The binder covers a largely nonpolar stretch of helix on 3-oxoacyl-ACP reductase from Actinomycetes, along with a neighbouring strand and a histidine-bearing loop.

Target: MRTRTPHHYLVNNAGNSAQTPLGSTSVETVDALFAVHFKGVFFLTQALAPVLTDGGAIVNLSSGLARFAGDGWSVYGAMKGAIDVLSRYLAKELGPRGIRVNSVAPGPIATDFGGGTMRDNEQARSHMAAQAALGRVGEPDDIGPLIATMLSDRTHWITGQRVEASGGTLL

Starting nanobody: QVQLVESGGGLVRTGGSLRLSCAASGSISEILAWKWYRQAPGLQREWIATIIPGQPNLYASSVEGRFTGSRENEETVYLYLNNLEPEDTAVYYCEVLLLEDGLTYWGQGTQVTVSS

The two are predicted to dock like this:
């Protein structure tokens, strides 16, 4: 017997990245980062908001690079900072429907990001681990459960917030 | 311009199944999402499914568990309609959201008729 539809959720997670050193960054690179990380997030949310159930939730992926400056990551960091701001505005607009909107900002994670450096380069990994209060870089399993929790009723009073999950990187 | 063609509709008995398809063509930028709607005679258009690349599909409660969306490729999605009931009789429409302009585009629809 099915008496109630589960709440709908949206996770906005863009996958591409590129470094943008001042002086040599192309228009095409900036446009691609803006399209994927900001324009795509906004319009997907706009298209899906009418079909999300009241009481639902949205998580937008931000980045620790919106908080701490990494060499060569200016445009990516700026786009992720814009996602933090967008999340706050959307939380206000969707709040009357009980839909929560938050951003999750991962720190360094052992993945393919940045060419796989945190996954594959022990010296780089140890350097970043030393800058984290918890003494390590993250794994994908450090972020997925957080996203699931932020989407769940366990966090029903949290909206419009940026939640950084970096192990306390560069405090 | 973007063109959408829905197909796969037809007449089936109660309990039957159909596979609808939606094929996009023309000047297609990246598709952010595909949505399926239906409209029964005299009723408002009803959202029934959304297919989002890279994450689980969304379904309306009226069809969840019976309808399944899938993406064949970047330009084509399917909607599998199972355990059809007479109340599922409607014209089924596909809509796409494009990254380039942030606009949605619709097809002409495909008729599904479920007989008792």
């Amino acid at each position: 017997m099915r008496t109630r539809t589960p709440h709908h959720y949206l996770v906005n997670n863009a996958g591409n990245s590129a470094q943008t050193p001042l002086g040599s960054t192309s228009v095409e690179t900036v446009d691609a980062l803006f399209a994927v990380h900001f324009k795509g997030v906004f319009f997907l949310t706009q298209a899906l908001a009418p079909v999300l159930t009241d009481g639902g939730a949205i998580v937008n992926l931000s980045s620790g690079l919106a908080r701490f400056a990494g060499d060569g990551w200016s445009v990516y960091g700026a786009m992720k900072g814009a996602i933090d701001v967008l999340s706050r505005y959307l939380a206000k607009e969707l709040g009357p429907r009980g839909i929560r909107v938050n951003s999750v900002a991962p720190g360094p994670i052992a993945t393919d990001f940045g060419g796989g450096t945190m996954r594959d380069n022990e010296q780089a990994r140890s350097h970043m681990a030393a800058q984290a209060a918890l003494g390590r870089v993250g794994e994908p399993d450090d972020i997925g459960p957080l996203i699931a929790t932020m989407l769940s009723d366990r966090t029903h009073w949290i909206t419009g917030q940026r939640v950084e999950a970096s192990g306390g990187t560069l405090l | 311009q973007v063109q959408l063609v829905e197909s796969g509709g037809g007449l089936v008995r109660t309990g039957g199944s159909l596979r609808l398809s939606c094929a996009a063509s023309g000047s297609i930028s990246e598709i952010l999402a595909w949505k399926w709607y239906r409209q029964a005679p005299g009723l408002q258009r009803e959202w029934i499914a959304t297919i989002i690349p890279g994450q689980p599909n969304l379904y309306a409660s009226s069809v969840e568990g019976r309808f399944t969306g899938s993406r064949e490729n970047e330009e084509t999605v399917y909607l599998y309609l199972n355990n059809l009931e007479p109340e599922d009789t409607a014209v089924y429409y596909c809509e796409v959201l494009l990254l380039e302009d942030g606009l949605t585009y619709w097809g002409q629809g495909t008729q599904v008729t479920v007989s008792s």

Numbering is sequential along each chain, with no antibody scheme. Structures and binding effects alike come from computation, not experiment.

Initially, the binder's CDR3 meets the target helix at Ala35, Lys39 and Leu44, its CDR1 at Gly40 and Ala47, and its CDR2 at Leu48. CDR2 also reaches the target's His8 and Val11. Each round makes its swaps in the best design so far and is compared with it.

## Round 1: L32T and L99H

Under L32T and L99H, predicted affinity goes down sharply. The binder's Leu32 originally rests against target Gly40, and its Leu99 against target Ala35 and Lys39. Both replacements are more polar, which may suit these contacts poorly, but the variant cannot be placed reliably.

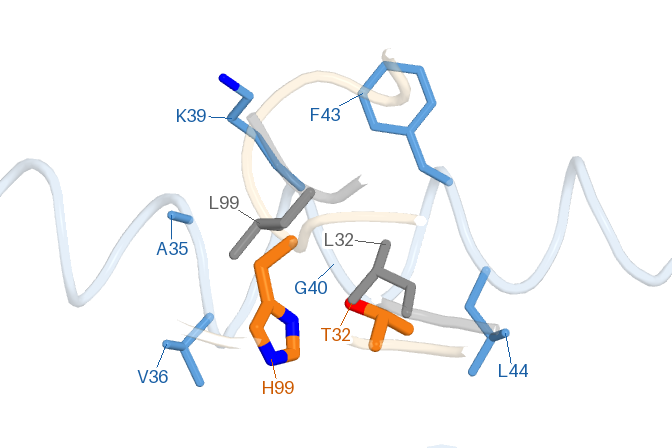
L32T and L99H near target Ala35, Lys39 and Gly40, with old side chains gray, new ones orange and target residues blue. The close-ups each come from a single predicted structure, whose polar contacts are dashed; a bond that most other predictions lack is treated as absent in the text.

## Round 2: L97V and G102L

L97V with G102L greatly weakens predicted binding. In CDR3, Leu97 lies against target Leu44, while Gly102 grazes target Phe43. Valine shortens the reach and leucine adds bulk, but the variant's position is too uncertain to separate their effects.

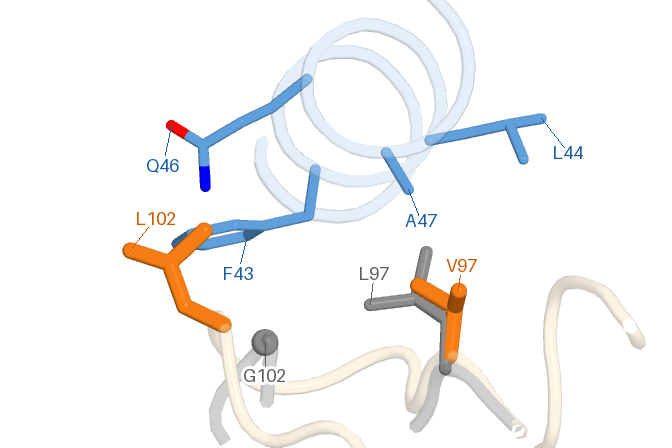
L97V and G102L, laid onto the earlier design's pose, near target Phe43 and Leu44.

## Round 3: L58R and L99D

The L58R and L99D variant is predicted to be a much weaker binder. Charges replace the leucines touching target His8, Ala35 and Lys39. Burying charge could be costly, though no dependable model of this complex emerges.

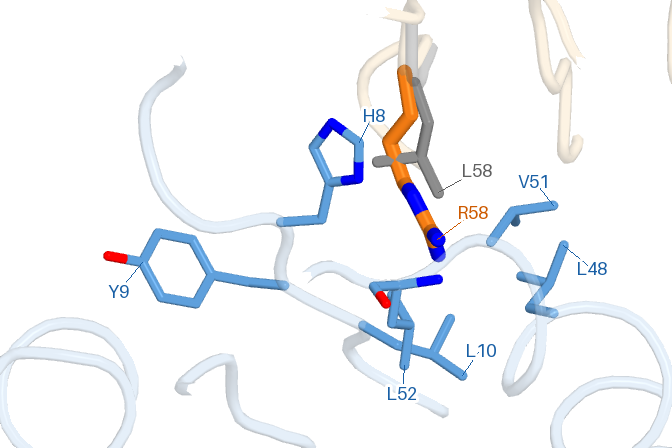
L58R, laid onto the earlier design's pose, near target His8 and Leu48.

## Round 4: T50V and E100R

Introduce T50V and E100R and you get an improvement in predicted binding. In CDR2, Val50 keeps threonine's contact with target Leu48, trading a hydroxyl for a methyl that plausibly suits this greasy neighbour. The binder's Arg100 retains its backbone hydrogen bond to target Lys39, although Leu99 stops packing against that lysine. Either swap could account for the gain, and both carry forward.

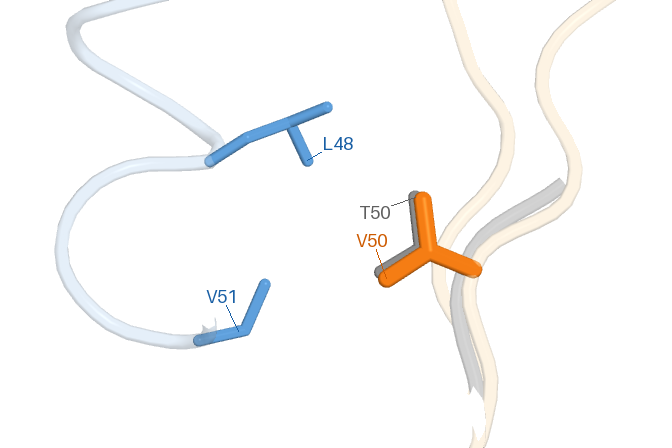
T50V beside target Leu48 and Val51.

## Round 5: L32I and V50T

Under L32I and V50T, computed affinity falls steeply. Ile32, branched closer to the backbone than leucine, shifts from target Gly40 to Phe43 and Leu44. Thr50 still meets target Leu48 but brings back the hydroxyl. Either change may contribute.

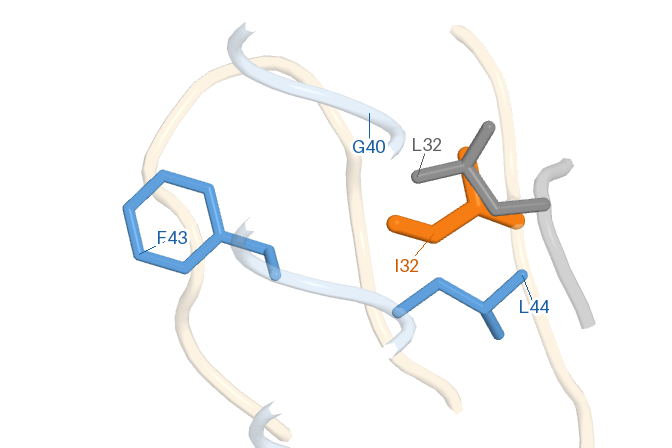
L32I among target Gly40, Phe43 and Leu44.

## Round 6: L32I and G102I

L32I with G102I weakens modelled binding. Ile32 only brushes target Gly40 and Leu44, while Ile102 reaches beyond glycine's light touch to lie against target Lys39 and Phe43. The added CDR3 contact perhaps fails to offset a looser CDR1 fit.

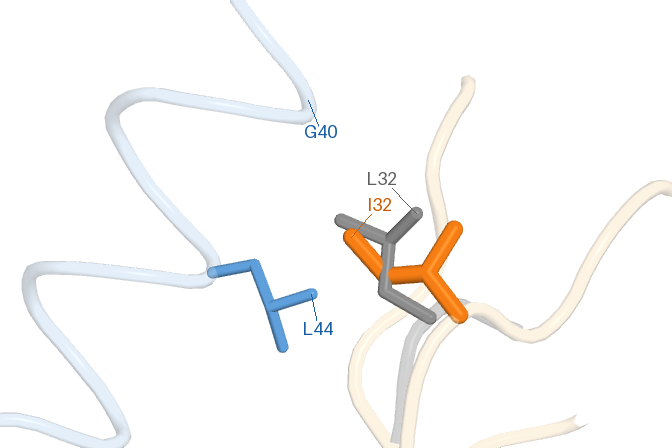
L32I near target Gly40 and Leu44.

## Round 7: I52M and L58K

The I52M and L58K variant is a weaker binder in the prediction. Met52 preserves the contact with target Leu48, but Lys58 merely skims target His7, His8 and Tyr9, where leucine sat firmly against His8. The binder's Leu99 also loses contact with target Val36. Looser packing is a plausible cause.

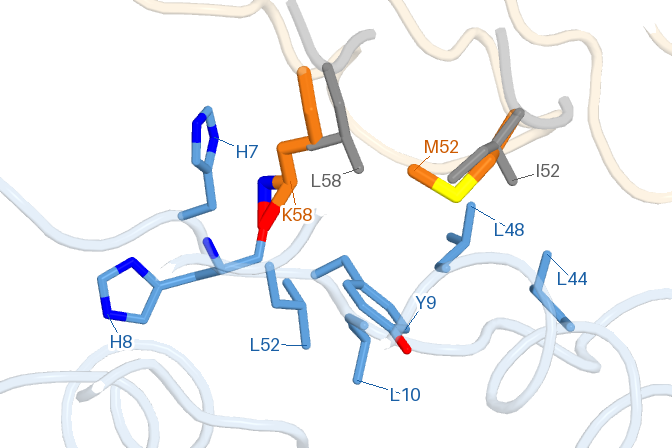
I52M and L58K near target His7, His8, Tyr9 and Leu48.

## Round 8: L32I and G102D

Introduce L32I and G102D and predicted binding declines steeply. Ile32 leaves target Gly40 for Leu44, and Asp102 sets a carboxylate against the nonpolar ring of target Phe43. Every isoleucine variant at binder position 32 weakens the Gly40 contact, suggesting that shape matters, though the swap never appears alone.

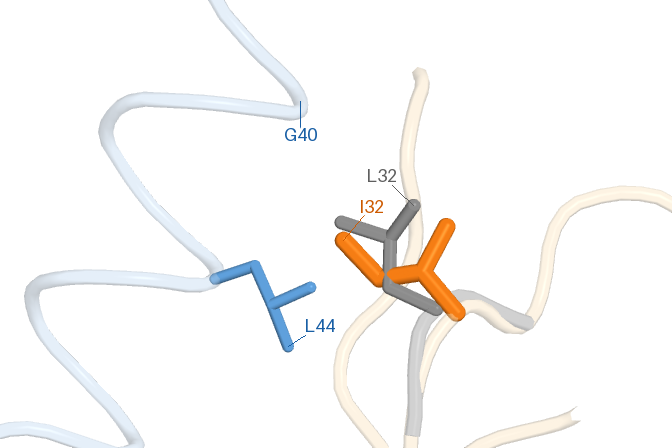
L32I beside target Gly40 and Leu44.

## Round 9: S29G and L58M

Under S29G and L58M, predicted affinity goes up. Neither serine nor glycine at binder position 29 touches the target steadily. Met58 keeps leucine's contact with target His8, and its flexible, uncharged chain may settle better against the ring. The contacts alone do not explain the gain. Both swaps are kept.

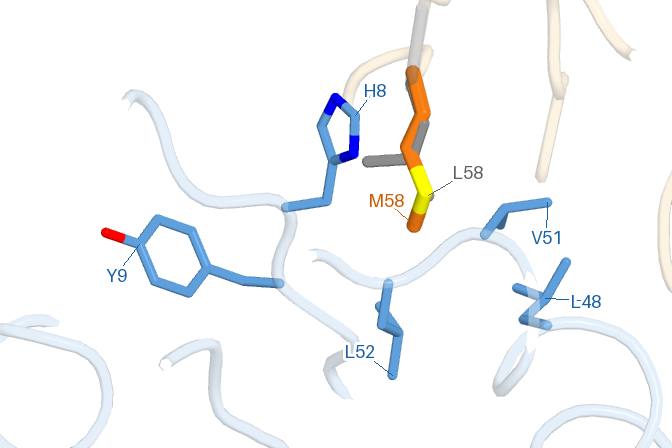
L58M near target His8, Tyr9 and Leu48.

## Round 10: I52P and G102A

I52P with G102A weakens predicted binding. Pro52 retains little of isoleucine's contact with target Leu48, and its ring may reshape CDR2: the binder's Pro53 now meets target Leu44, and its Gln55 meets target Leu10. Ala102 gains contact with target Phe43, but these additions evidently do not compensate.

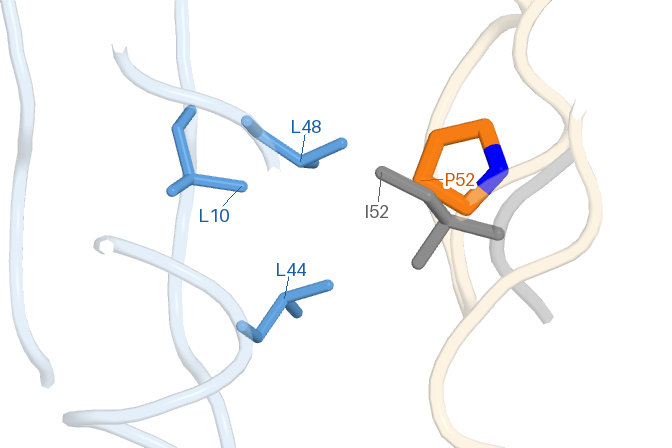
I52P near target Leu10, Leu44 and Leu48.

## Round 11: L97E and R100K

The L97E and R100K variant is expected to bind far more weakly. Lys100 preserves the backbone bond to target Lys39. Glu97, however, gives up target Leu44 for Phe43 and Ala47, neither of which can balance its charge, making it the likelier cause.

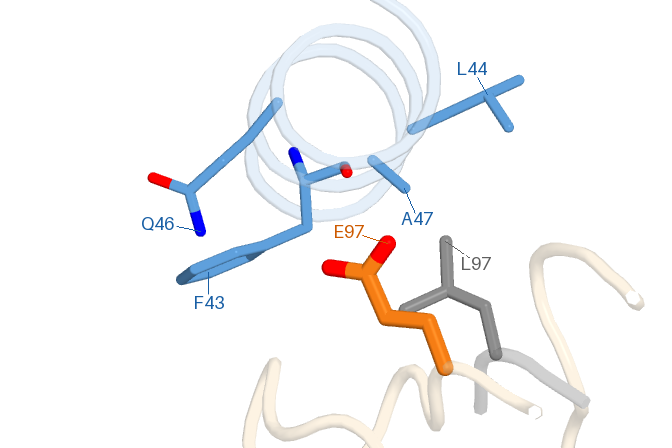
L97E among target Phe43, Leu44 and Ala47.

## Round 12: Q55W and G102S

Introduce Q55W and G102S and computed binding drops heavily. The binder's Gln55 hydrogen-bonds to the backbone of target Val11, a role bulky tryptophan may be unable to fill. Serine adds a hydroxyl where glycine grazed target Phe43. The variant's placement is uncertain, so its contacts are unknown.

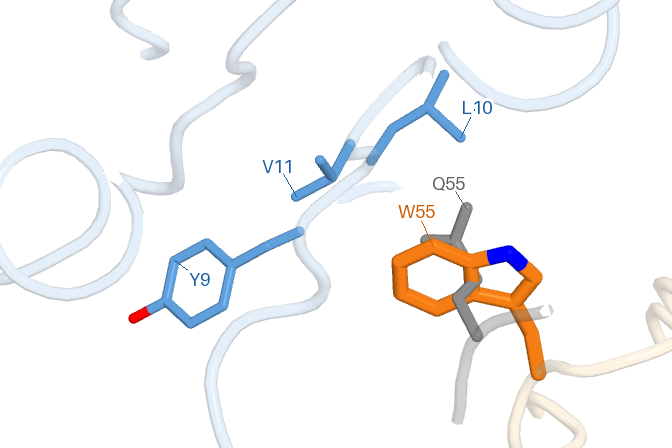
Q55W beside target Tyr9, Leu10 and Val11.

## Round 13: L99E and G102P

Under L99E and G102P, predicted affinity goes down. Glu99 touches target Val36, abandoning Ala35 and the backbone bond to Lys39. The binder's Pro102 and Leu97 gain contact with target Phe43, and its Leu32 with Leu44. Meanwhile its Trp47 and Tyr59 lose their hold on target His8, suggesting that changes in CDR3 shift the whole binder.

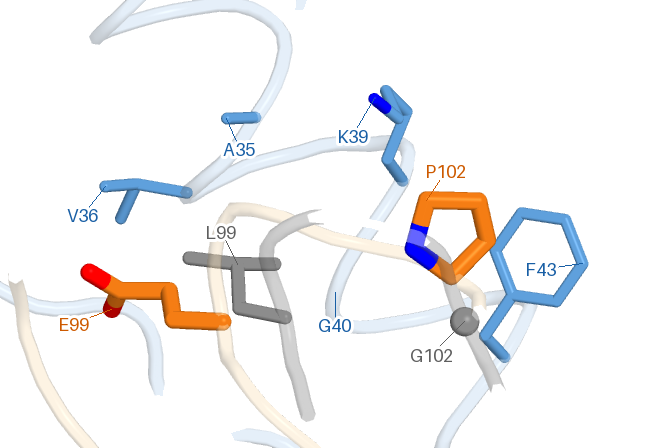
L99E and G102P near target Ala35, Val36, Lys39 and Phe43.

## Round 14: L99A and R100K

L99A with R100K greatly weakens modelled binding. Ala99 loses target Ala35 and the backbone bond to Lys39, which it now only brushes. Lys100 keeps its own backbone bond, and the binder's Leu97 gains target Phe43. Alanine is probably too short, although lysine may share the cost.

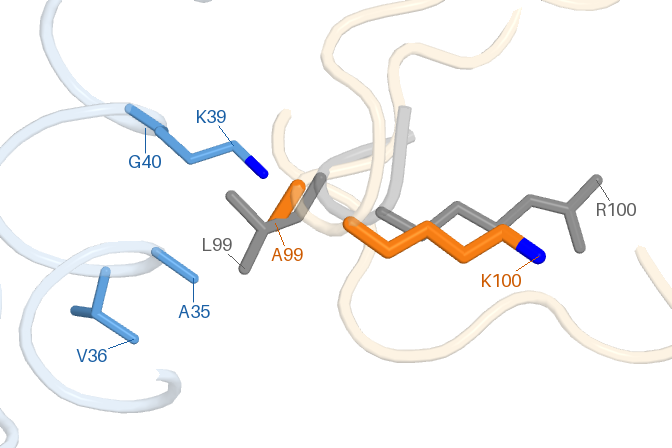
L99A and R100K near target Ala35 and Lys39.

## Round 15: R100M and G102E

The R100M and G102E variant is a far weaker binder by prediction. Met100 only grazes target Ala35 and Lys39, and the backbone bonds from binder positions 99 and 100 to Lys39 disappear. Glu102 puts charge against target Phe43. New contacts from the binder's Leu32 to target Leu44 and its Met58 to target Leu52 apparently cannot repay this.

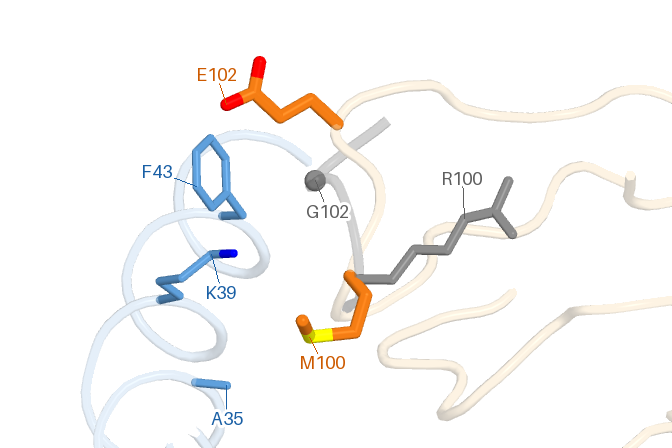
R100M and G102E near target Ala35, Lys39 and Phe43.

## Round 16: E30R and I52V

Introduce E30R and I52V and predicted binding improves. Arg30, like the glutamate before it, just brushes target Val36. The smaller Val52 moves from target Leu48 to Leu44, while the binder's Val50 gains target Val51 and its Gln55 gains target Leu10. CDR2 may be seating more snugly, though the charge reversal could also contribute. Both swaps stay.

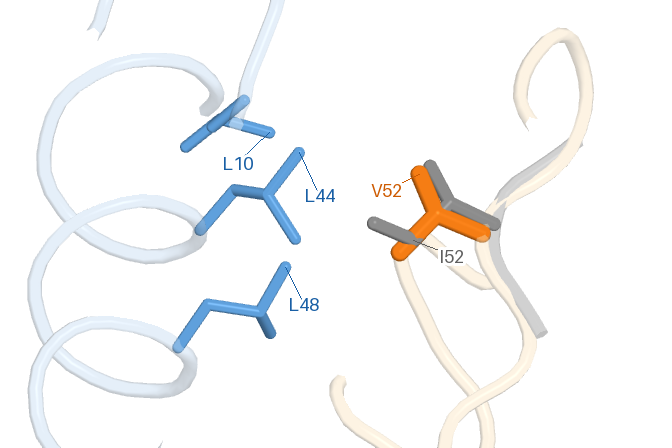
I52V among target Leu10, Leu44 and Leu48.

## What the target wants

The best design overall carries S29G, E30R, T50V, I52V, L58M and E100R. Its interface is modelled with confidence, and its predicted binding is far stronger than at the start.

Final nanobody: QVQLVESGGGLVRTGGSLRLSCAASGSIGRILAWKWYRQAPGLQREWIAVIVPGQPNMYASSVEGRFTGSRENEETVYLYLNNLEPEDTAVYYCEVLLLRDGLTYWGQGTQVTVSS

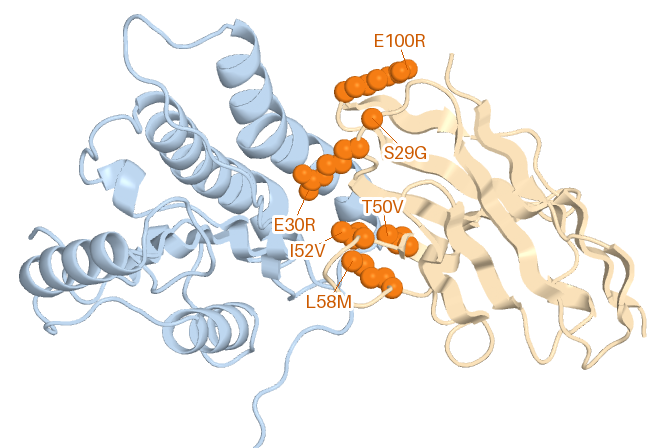
The final complex, with the target pale blue, the binder pale orange and side chains that differ from the start as orange spheres.

Because the swaps come in pairs, preferences at single positions are inferences. Along the target helix, the predictions favor nonpolar side chains of the right shape: binder Leu99 against Ala35, Leu32 against Gly40, Leu97 and Val52 against Leu44, and Val50 against Leu48 and Val51. At target His8, they favor uncharged packing from Met58 and framework Trp47.

The favored polar contacts mostly involve a backbone. The binder's Leu99 and Arg100 use theirs to bond to target Lys39, and Tyr59 uses its own for His8. The binder's Lys35 bonds to the target backbone at Ala47, and its Gln55 does so at Tyr9 and Val11. Framework Glu64 adds a hydrogen bond to target His7.

The predictions discourage charge at binder positions 58, 97 and 99, shorter side chains at 97 and 99, isoleucine at 32, proline at 52 and tryptophan at 55. Every variant replacing the binder's Gly102 fares worse, even with added contact to target Phe43, so the predictions favor leaving glycine there.